# Reading a Binder for a Cupin Domain-Containing Protein, One Edit at a Time

The target is a cupin domain-containing protein, and the sequence shown may be one domain of it.

Target sequence: MDSDTGLRFVPPGEAEVEWVRDSKHEWLVRNGLTGPGELAMVRVTMEPGQFHAFHCHPRMEEILYYVSGRGIQWVGKEKSEMGAGDTAHIPMGEVHATYNPFDEPLVFLAILTPAVFDGNETRDLAEEEPWASMGGV

Starting binder sequence: NKKLREELLDLLWAMFMAYVKEREKDVGEKTKGIEDEEEKRALANKLRREYMKEPWKEYQEEEAKIIAAN

Computed backbone of the complex, before any changes:
């Protein structure tokens, strides 16, 4: 008997599209699209000049895996330039931000666990110190 | 002198970020009258691409000079 709780295979056309901070988010794994589970995965496209300002996920751990392009990635107060094949690990509750100051689109996968999307999954910190002084909008 | 280099690089970043923040205010002003969300996003992203091209190049060139000077 096939699972009747969601897709097992998600071709690009089946992604659930959401726009967050003017960036395209293509949900590839999430409860309601795929079967119930602890994981979520989203493909994010950040156009040149886009800055995902400092925020955290209080109840989720996150991996960012860079697929193409380049970006500036913060985890806490540490930053690194990252490109295709690079990975950032973001511990649960850790403040992070991503910036694409380069001249081509940045594409990365964000993998989050446990998949908790109840409207309180993100805390924006761009206007609180020290994050306000470090940049972002 | 590694401490001086780090301080100069931090200052360079802070100056660049101040520019980015001012340009984001300008993006908001230039797009605030657009009701269609797709059109608003498209213009915002176009402006961001245009605003960053030369300043990012200039930031990278100055960063390299600071690193080379030790």
């Amino acid at each position: 008997m096939d699972s009747d709780t969601g897709l097992r295979f998600v071709p690009p056309g089946e992604a659930e599209v959401e726009w967050v901070r003017d960036s395209k988010h293509e949900w590839l794994v999430r409860n309601g699209l795929t079967g119930p589970g602890e994981l979520a995965m989203v493909r994010v496209t950040m156009e040149p000049g886009q800055f995902h300002a400092f925020h955290c996920h209080p109840r989720m751990e996150e991996i960012l895996y860079y697929v193409s392009g380049r970006g500036i990635q913060w985890v806490g107060k540490e930053k690194s330039e990252m490109g295709a094949g690079d990975t950032a690990h973001i511990p649960m509750g850790e403040v992070h931000a991503t910036y694409n100051p380069f001249d081509e689109p940045l594409v990365f996968l964000a993998i989050l666990t446990p998949a908790v999307f109840d409207g309180n999954e993100t805390r924006d910190l761009a206007e609180e110190e020290p994050w306000a002084s470090m940049g972002g909008v | 002198n590694k401490k001086l280099r780090e301080e100069l690089l931090d200052l360079l970043w802070a100056m660049f970020m101040a520019y980015v923040k001012e340009r984001e205010k300008d993006v908001g002003e230039k797009t605030k009258g657009i009701e269609d969300e797709e059109e608003k996003r498209a213009l915002a992203n176009k402006l961001r691409r245009e605003y960053m091209k030369e300043p990012w190049k200039e930031y990278q060139e100055e960063e390299a000079k600071i690193i080379a000077a030790n």

The structures here and the effects on binding are all computed, the effects judged from predicted models of the interface; nothing has been measured.

## 1. Arg49Ile

We begin with the starting design as the incumbent. Binder Arg49, on helix 2, rests against target Pro48 and hydrogen-bonds to the backbone of target Asp103. The edit replaces it with isoleucine, which is nonpolar and uncharged.

True or false: the Arg49Ile variant is predicted to bind the target less tightly than the incumbent does.

True; the model expects weaker binding, and the incumbent stays. Ile49 still packs against Pro48 but loses the hydrogen bond, while binder Trp13 picks up target Tyr99. A likely reason is the lost positive charge, since acidic Glu47 and Asp103 of the target are close by.

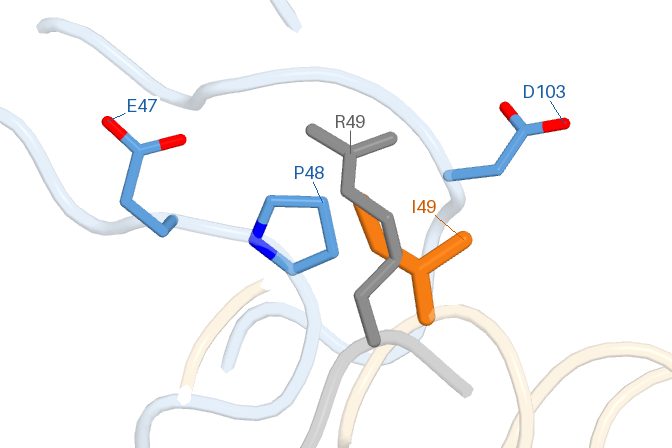
Close-up of Arg49Ile, with the old side chain in gray, the new one in orange and target residues Glu47, Pro48 and Asp103 in blue. Only one of the repeated predictions is pictured each time, with dashes for its possible hydrogen bonds; the description keeps to bonds found in a majority of the models.

## 2. Phe16Trp, Arg41Phe and Asn45Gln

Three edits arrive together. On helix 1, binder Phe16 packs against target Tyr99. On helix 2, Arg41 lies along target Trp19 and Asp22, while Asn45 touches Glu47 and hydrogen-bonds to both Gln50 and the backbone of Asp22.

Compare this triple variant with the incumbent: which is predicted to bind the target more tightly?

The incumbent, by a wide margin, so it stays. The variant's predicted placement is too uncertain for any new contacts to be read. Three contacting side chains change at once, two of them to bulkier aromatics, and the design cannot say which does the harm.

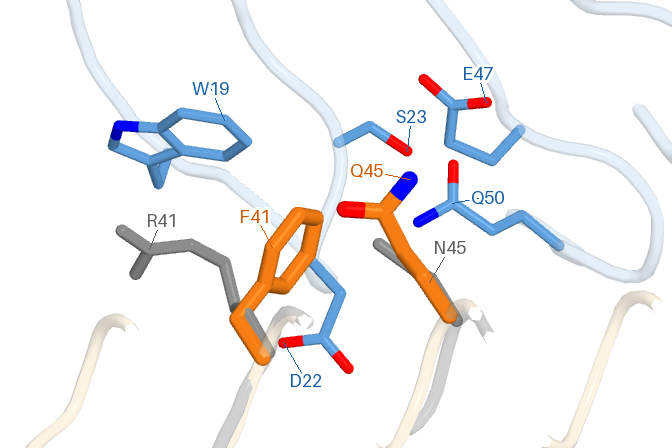
Close-up of Asn45Gln and Arg41Phe, the variant laid onto the earlier design's pose, with target residues Trp19, Asp22, Ser23, Glu47 and Gln50.

## 3. Glu24Arg

Binder Glu24 sits on helix 1 and packs against target Val137. The edit reverses its charge and lengthens the side chain.

I'd be much obliged if you could tell me whether Glu24Arg improves the predicted affinity of this binder for the target.

No, predicted affinity drops, and the incumbent is kept. Yet Arg24 keeps Val137 and adds a hydrogen bond to its backbone, and binder Met52 gains target Tyr99. On contacts alone this looks like an improvement, so they don't explain the result.

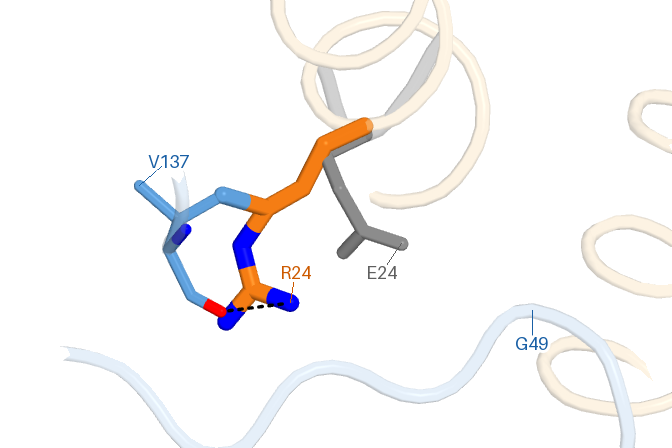
Close-up of Glu24Arg, with target residues Gly49 and Val137.

## 4. Arg41Phe

Now one member of the earlier trio is tried alone. Binder Arg41, on helix 2, still lies along target Trp19 and Asp22, and the edit trades its charge for an aromatic ring.

Is this binder predicted to be a worse binder after Arg41Phe than the incumbent is?

Yes, it is expected to bind worse, and the incumbent remains. Phe41 touches the same two target residues, and binder Arg49 even gains a salt bridge with target Glu47. What is missing is the positive charge beside acidic Asp22, which probably matters more than the ring's surface.

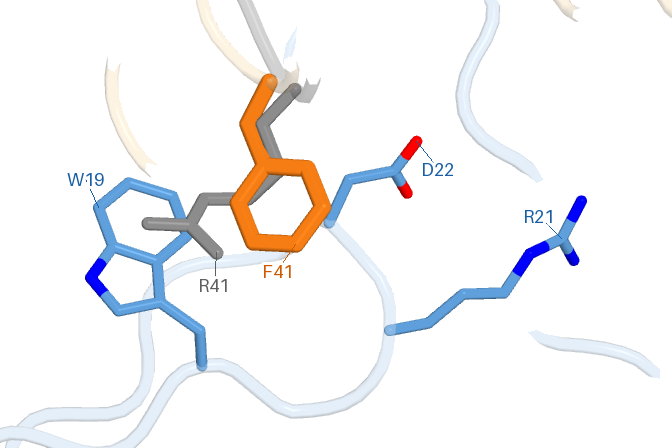
Close-up of Arg41Phe, with target residues Trp19, Arg21 and Asp22.

## 5. Phe16Asn

Binder Phe16, on helix 1, packs against target Tyr99. The edit puts a small, polar asparagine there.

True or false: the Phe16Asn variant is predicted to bind the target less tightly than the incumbent does.

True, and the predicted loss is large; the incumbent stays. The binder shifts on the target, and Asn16 now meets Pro101 instead. Trp13 gains Ile72 and Lys79, and Asp10 forms a salt bridge with Lys79, but Met17, Lys21 and Glu24 lose their contacts with Phe51, Ala132 and Val137. The likely cause is the loss of a large nonpolar side chain that suited Tyr99.

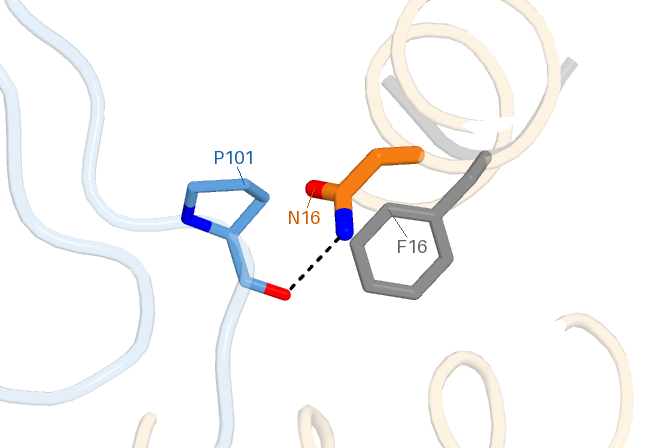
Close-up of Phe16Asn, the old binder laid onto the new pose, with target residue Pro101.

## 6. Met17Thr, Lys21Met and Asn45Thr

Two of these edits fall on helix 1, where binder Met17 packs against target Phe51 and Gly135, and Lys21 hydrogen-bonds to the backbone of Ala132. The third is on helix 2, where Asn45 still has its contacts with Asp22, Glu47 and Gln50.

Compare this triple variant with the incumbent: which is predicted to bind more tightly?

The incumbent again, and by a lot, so it is kept. The pose moves: Thr17 reaches only Val137, Met21 has no lasting contact, and Thr45 keeps Glu47 but no hydrogen bond. Smaller or less polar side chains probably cannot replace what was there, though the blame cannot be divided among the three.

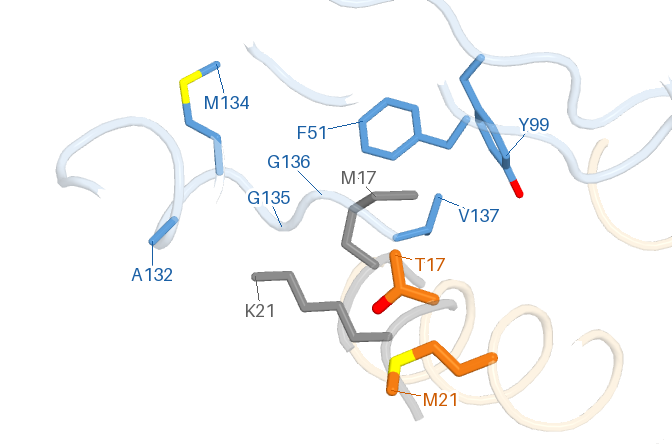
Close-up of Met17Thr and Lys21Met, with target residues Phe51, Tyr99, Ala132, Met134, Gly135, Gly136 and Val137.

## 7. Glu35Lys

Binder Glu35 lies in the loop between the helices and has no steady contact with the target. The edit reverses its charge.

I'd be much obliged if you could tell me whether Glu35Lys improves the predicted affinity of this binder.

No, predicted affinity holds steady, and the incumbent is retained. Lys35 makes no steady contact either. Binder Arg49 trades its hydrogen bond to the backbone of Asp103 for a salt bridge with Glu47. A side chain this far from the target probably has little direct influence.

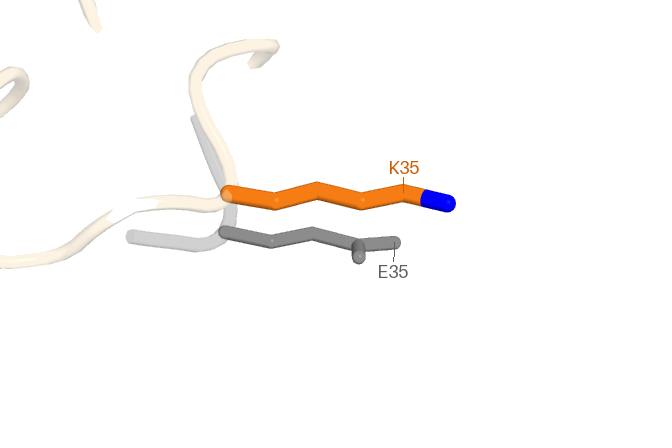
Close-up of Glu35Lys, where no target residue is close enough to be drawn.

## 8. Phe16Gln, Arg41Lys and Ala44His

Here binder Phe16 (on target Tyr99) and Arg41 (on Trp19 and Asp22) change along with Ala44, a helix 2 residue that only grazes Asp22.

Is this binder predicted to be a worse binder after the three edits than the incumbent is?

Yes, far worse, and the incumbent stays. The model gives no trustworthy placement, so the new contacts remain unknown. Exchanging an aromatic residue for polar glutamine at position 16 is a plausible contributor, but the other two edits cannot be cleared.

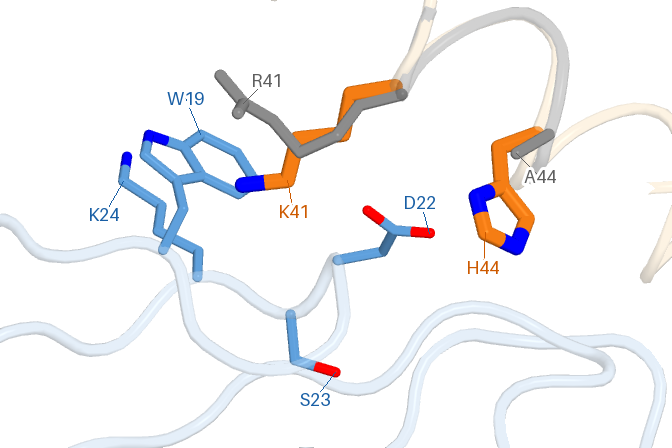
Close-up of Arg41Lys and Ala44His, the variant laid onto the earlier design's pose, with target residues Trp19, Asp22, Ser23 and Lys24.

## 9. Arg49Lys

Back to position 49, where binder Arg49 rests on target Pro48 and hydrogen-bonds to the backbone of Asp103. This edit keeps the positive charge but changes the group that carries it.

True or false: the Arg49Lys variant is predicted to bind the target less tightly than the incumbent does.

False; it is predicted to bind more tightly, and it becomes the new incumbent. Lys49 keeps Pro48 and loses the hydrogen bond, while Trp13 gains Tyr99. Isoleucine showed those same changes, so contacts alone cannot explain the gain; the retained charge near Glu47 and Asp103 may.

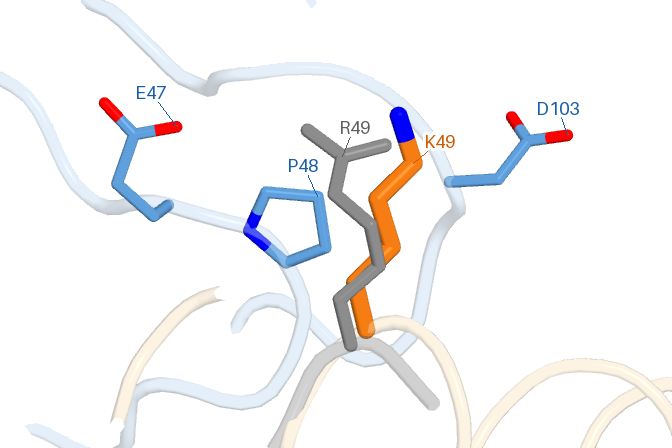
Close-up of Arg49Lys, with target residues Glu47, Pro48 and Asp103.

## 10. Asn45Gln

In the new incumbent, binder Asn45 on helix 2 packs against target Glu47 and hydrogen-bonds to Gln50. The edit keeps the same amide group on a longer side chain.

Compare the Asn45Gln variant with the incumbent: which is predicted to bind the target more tightly?

The incumbent does, so it stays. Gln45 still packs against Glu47, but its hydrogen bond to Gln50 is gone. The extra length probably puts the amide in a less suitable place.

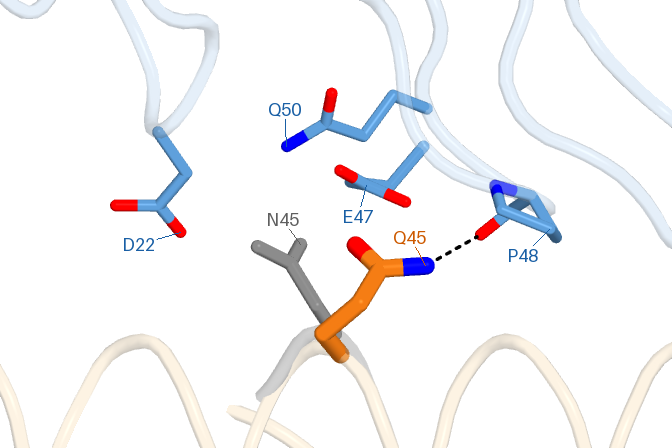
Close-up of Asn45Gln, with target residues Asp22, Glu47, Pro48 and Gln50.

## 11. Lys21Asp, Glu24Asp and Arg41Ser

Binder Lys21 hydrogen-bonds to the backbone of target Ala132 and packs on Val137, which Glu24 also touches. Across on helix 2, Arg41 lies along Trp19 and Asp22. All three are replaced by shorter side chains.

I'd be much obliged if you could tell me whether these edits improve the predicted affinity.

No, it drops sharply, and the incumbent is kept. Asp21 just brushes Val137, and Ser41 just brushes Asp22. Asp24 gains a salt bridge with target Arg21, and Lys49 a hydrogen bond to the backbone of Asp103, but Phe16 loses Tyr99. Losing two positive charges and much reach probably outweighs the gains, though no single edit can be blamed.

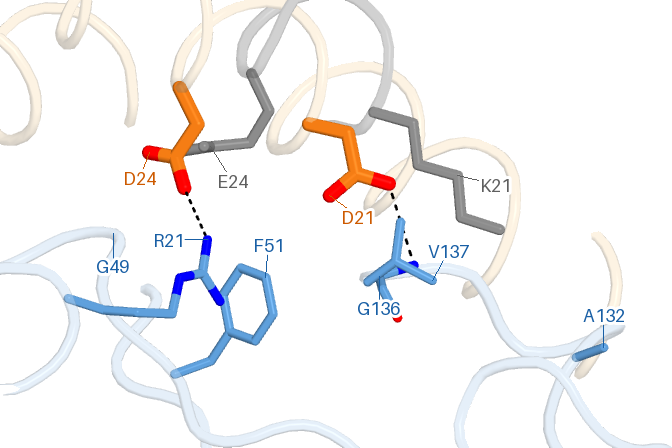
Close-up of Lys21Asp and Glu24Asp, with target residues Arg21, Gly49, Phe51, Ala132, Gly136 and Val137.

## 12. Lys21Met, Ala44Arg and Lys49Leu

Binder Lys21 has the contacts just described, Ala44 barely reaches target Asp22, and Lys49 packs on Pro48. Two lysines become nonpolar, while a small alanine becomes arginine.

Is this binder predicted to be a worse binder after these edits than the incumbent is?

No, it is expected to bind about the same, and the incumbent stays. Met21 keeps only Val137, Arg44 forms a salt bridge with Asp22, and Leu49 touches Pro48 and Asp103. Trp13 loses Tyr99. Gains and losses may simply cancel.

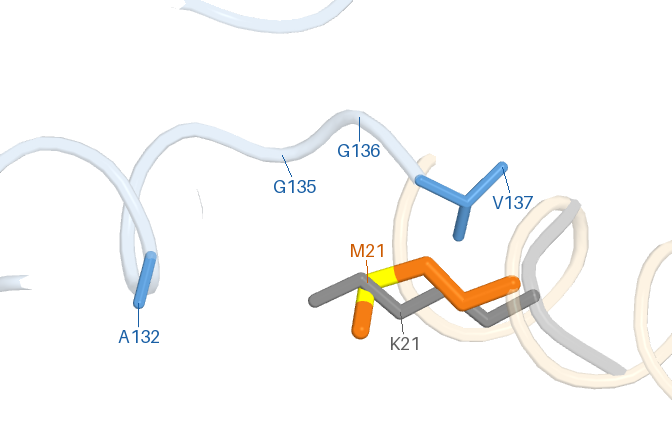
Close-up of Lys21Met, with target residues Ala132, Gly135, Gly136 and Val137.

## 13. Glu58Asp

Binder Glu58, on helix 2, has no steady contact with the target. The edit shortens it and keeps its negative charge.

True or false: the Glu58Asp variant is predicted to bind the target less tightly than the incumbent does.

False; predicted binding is roughly equal, and the incumbent is unchanged. Asp58 also lacks a steady contact. A same-charge swap away from the target would be expected to matter little.

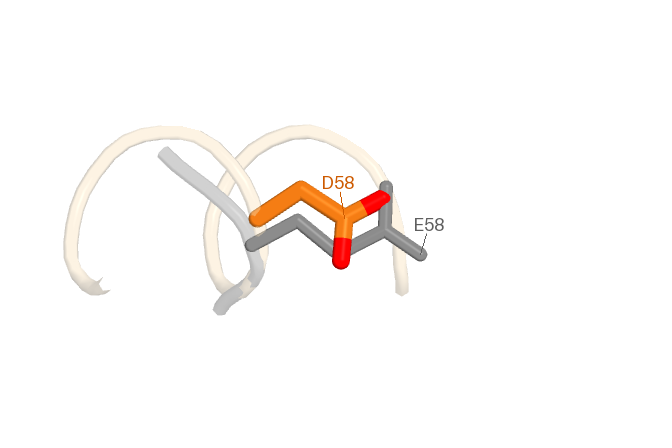
Close-up of Glu58Asp, where no target residue is close enough to be drawn.

## 14. Pro55Phe

Binder Pro55, on helix 2, has no steady contact with the target. The edit introduces a large aromatic side chain.

Compare the Pro55Phe variant with the incumbent: which is predicted to bind the target more tightly?

The Pro55Phe variant, which becomes the incumbent. Phe55 itself only skims target Pro101, but the pose shifts. Binder Leu9 gains Ile72, Lys79 and Ser80, while Met17 loses Phe51, Lys21 loses its hydrogen bond to Ala132 and Asn45 loses Glu47. The benefit may come mostly from the new pose, with its added nonpolar contact at Leu9.

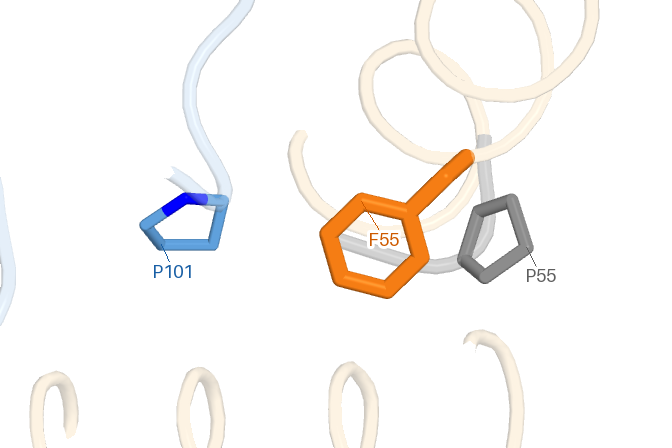
Close-up of Pro55Phe, with target residue Pro101.

## 15. Asp10Gln

In this pose, binder Asp10 on helix 1 forms a salt bridge with target Lys79. The edit removes the charge but keeps a polar side chain.

I'd be much obliged if you could tell me whether Asp10Gln improves the predicted affinity of this binder.

No, predicted affinity is steady, and the incumbent stays. Gln10 hydrogen-bonds to Lys79 instead. One polar interaction seems able to stand in for the other.

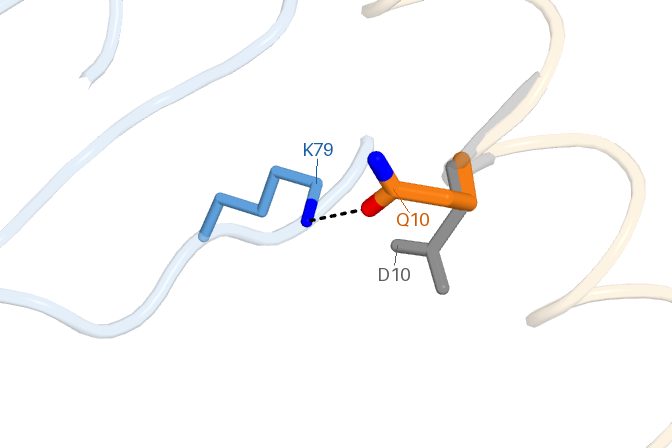
Close-up of Asp10Gln, with target residue Lys79.

## 16. Val20Leu, Glu24Lys and Gly33Glu

On helix 1, binder Val20 lightly touches target Gly49, Phe51 and Val137, and Glu24 lightly touches Phe51. Gly33, in the loop, has no steady contact.

Is this binder predicted to be a worse binder after these three edits than the incumbent is?

No, it is predicted to bind better, and it takes over as the incumbent. Leu20 now packs firmly on Phe51, Tyr99 and Val137, while Lys24 and Glu33 have no steady contact. Binder Arg23 and Arg48 gain hydrogen bonds to the backbones of Gly49 and Pro48; Arg41 loses Trp19, and Asn45 loses its hydrogen bonds to Asp22 and Gln50. Leucine's larger nonpolar surface is a plausible source of the gain, but the edits were not separated.

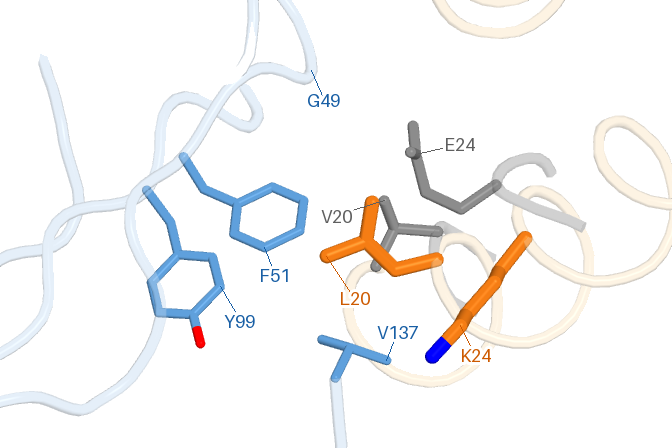
Close-up of Val20Leu and Glu24Lys, with target residues Gly49, Phe51, Tyr99 and Val137.

## 17. Arg48Asn

Binder Arg48, on helix 2, now hydrogen-bonds to the backbone of target Pro48 and packs on Gly49 and Gln50. The edit makes it shorter and uncharged.

True or false: the Arg48Asn variant is predicted to bind the target less tightly than the incumbent does.

True; weaker binding is expected, and the incumbent stays. Asn48 has no steady contact, and Arg41 no longer packs on Asp22. The shorter side chain probably cannot reach what arginine reached.

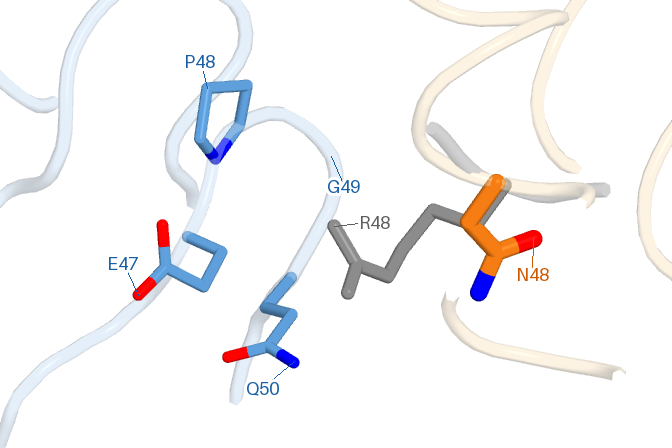
Close-up of Arg48Asn, with target residues Glu47, Pro48, Gly49 and Gln50.

## What this target wants from a binder

The best design overall is the one carrying Arg49Lys, Pro55Phe, Val20Leu, Glu24Lys and Gly33Glu, and it is predicted to bind far more tightly than the starting design.

Final binder sequence: NKKLREELLDLLWAMFMAYLKERKKDVGEKTKEIEDEEEKRALANKLRKEYMKEFWKEYQEEEAKIIAAN

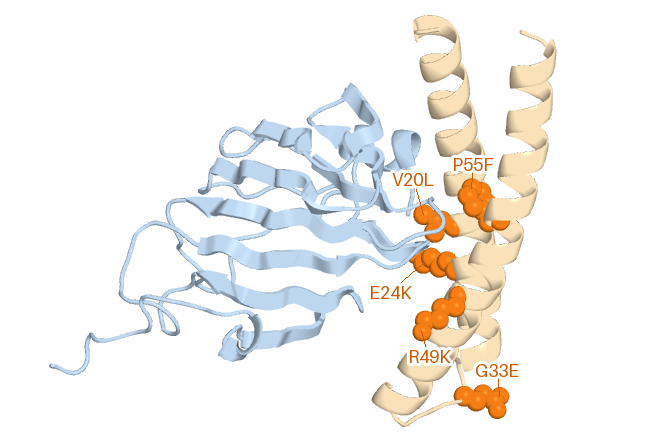
The whole final complex, with the target in pale blue, the binder in pale orange and the side chains that differ from the start as orange spheres.

The predictions favor a nonpolar face on helix 1. Leu9, Leu12, Trp13, Phe16, Met17 and Leu20 cover a target surface that includes Ile72, Trp74, Tyr99, Pro101 and Phe102. Position 16 has the clearest evidence: asparagine alone is strongly disfavored, so keep the phenylalanine. Leucine at 20 looks useful, though it arrived with other edits.

Helix 2 calls for positive charge and reach. Keep arginine at 48, where asparagine loses its contacts, and at 41, beside Asp22, where phenylalanine fares worse. At 49, lysine is favored over arginine and arginine over isoleucine, although leucine was tolerated alongside two other edits. Trp56, against Phe102 and Asp103, also belongs to the final interface but was never varied.

Some positions need more caution. Glutamine at 45 was disfavored, yet the final design gains even after Asn45 loses its hydrogen bonds. At 24, arginine hurt in the starting design, while lysine came in with a favorable group, so no simple charge rule holds. Position 10 accepts Asp or Gln near Lys79, and the changes tried at 35 and 58, away from the target, made little difference.

Above all, avoid putting small or polar residues into the nonpolar face, and avoid removing helix 2's positive charges beside the target's acidic residues. Nor is a longer list of contacts a guarantee: Glu24Arg gained contacts and was still predicted to bind less well.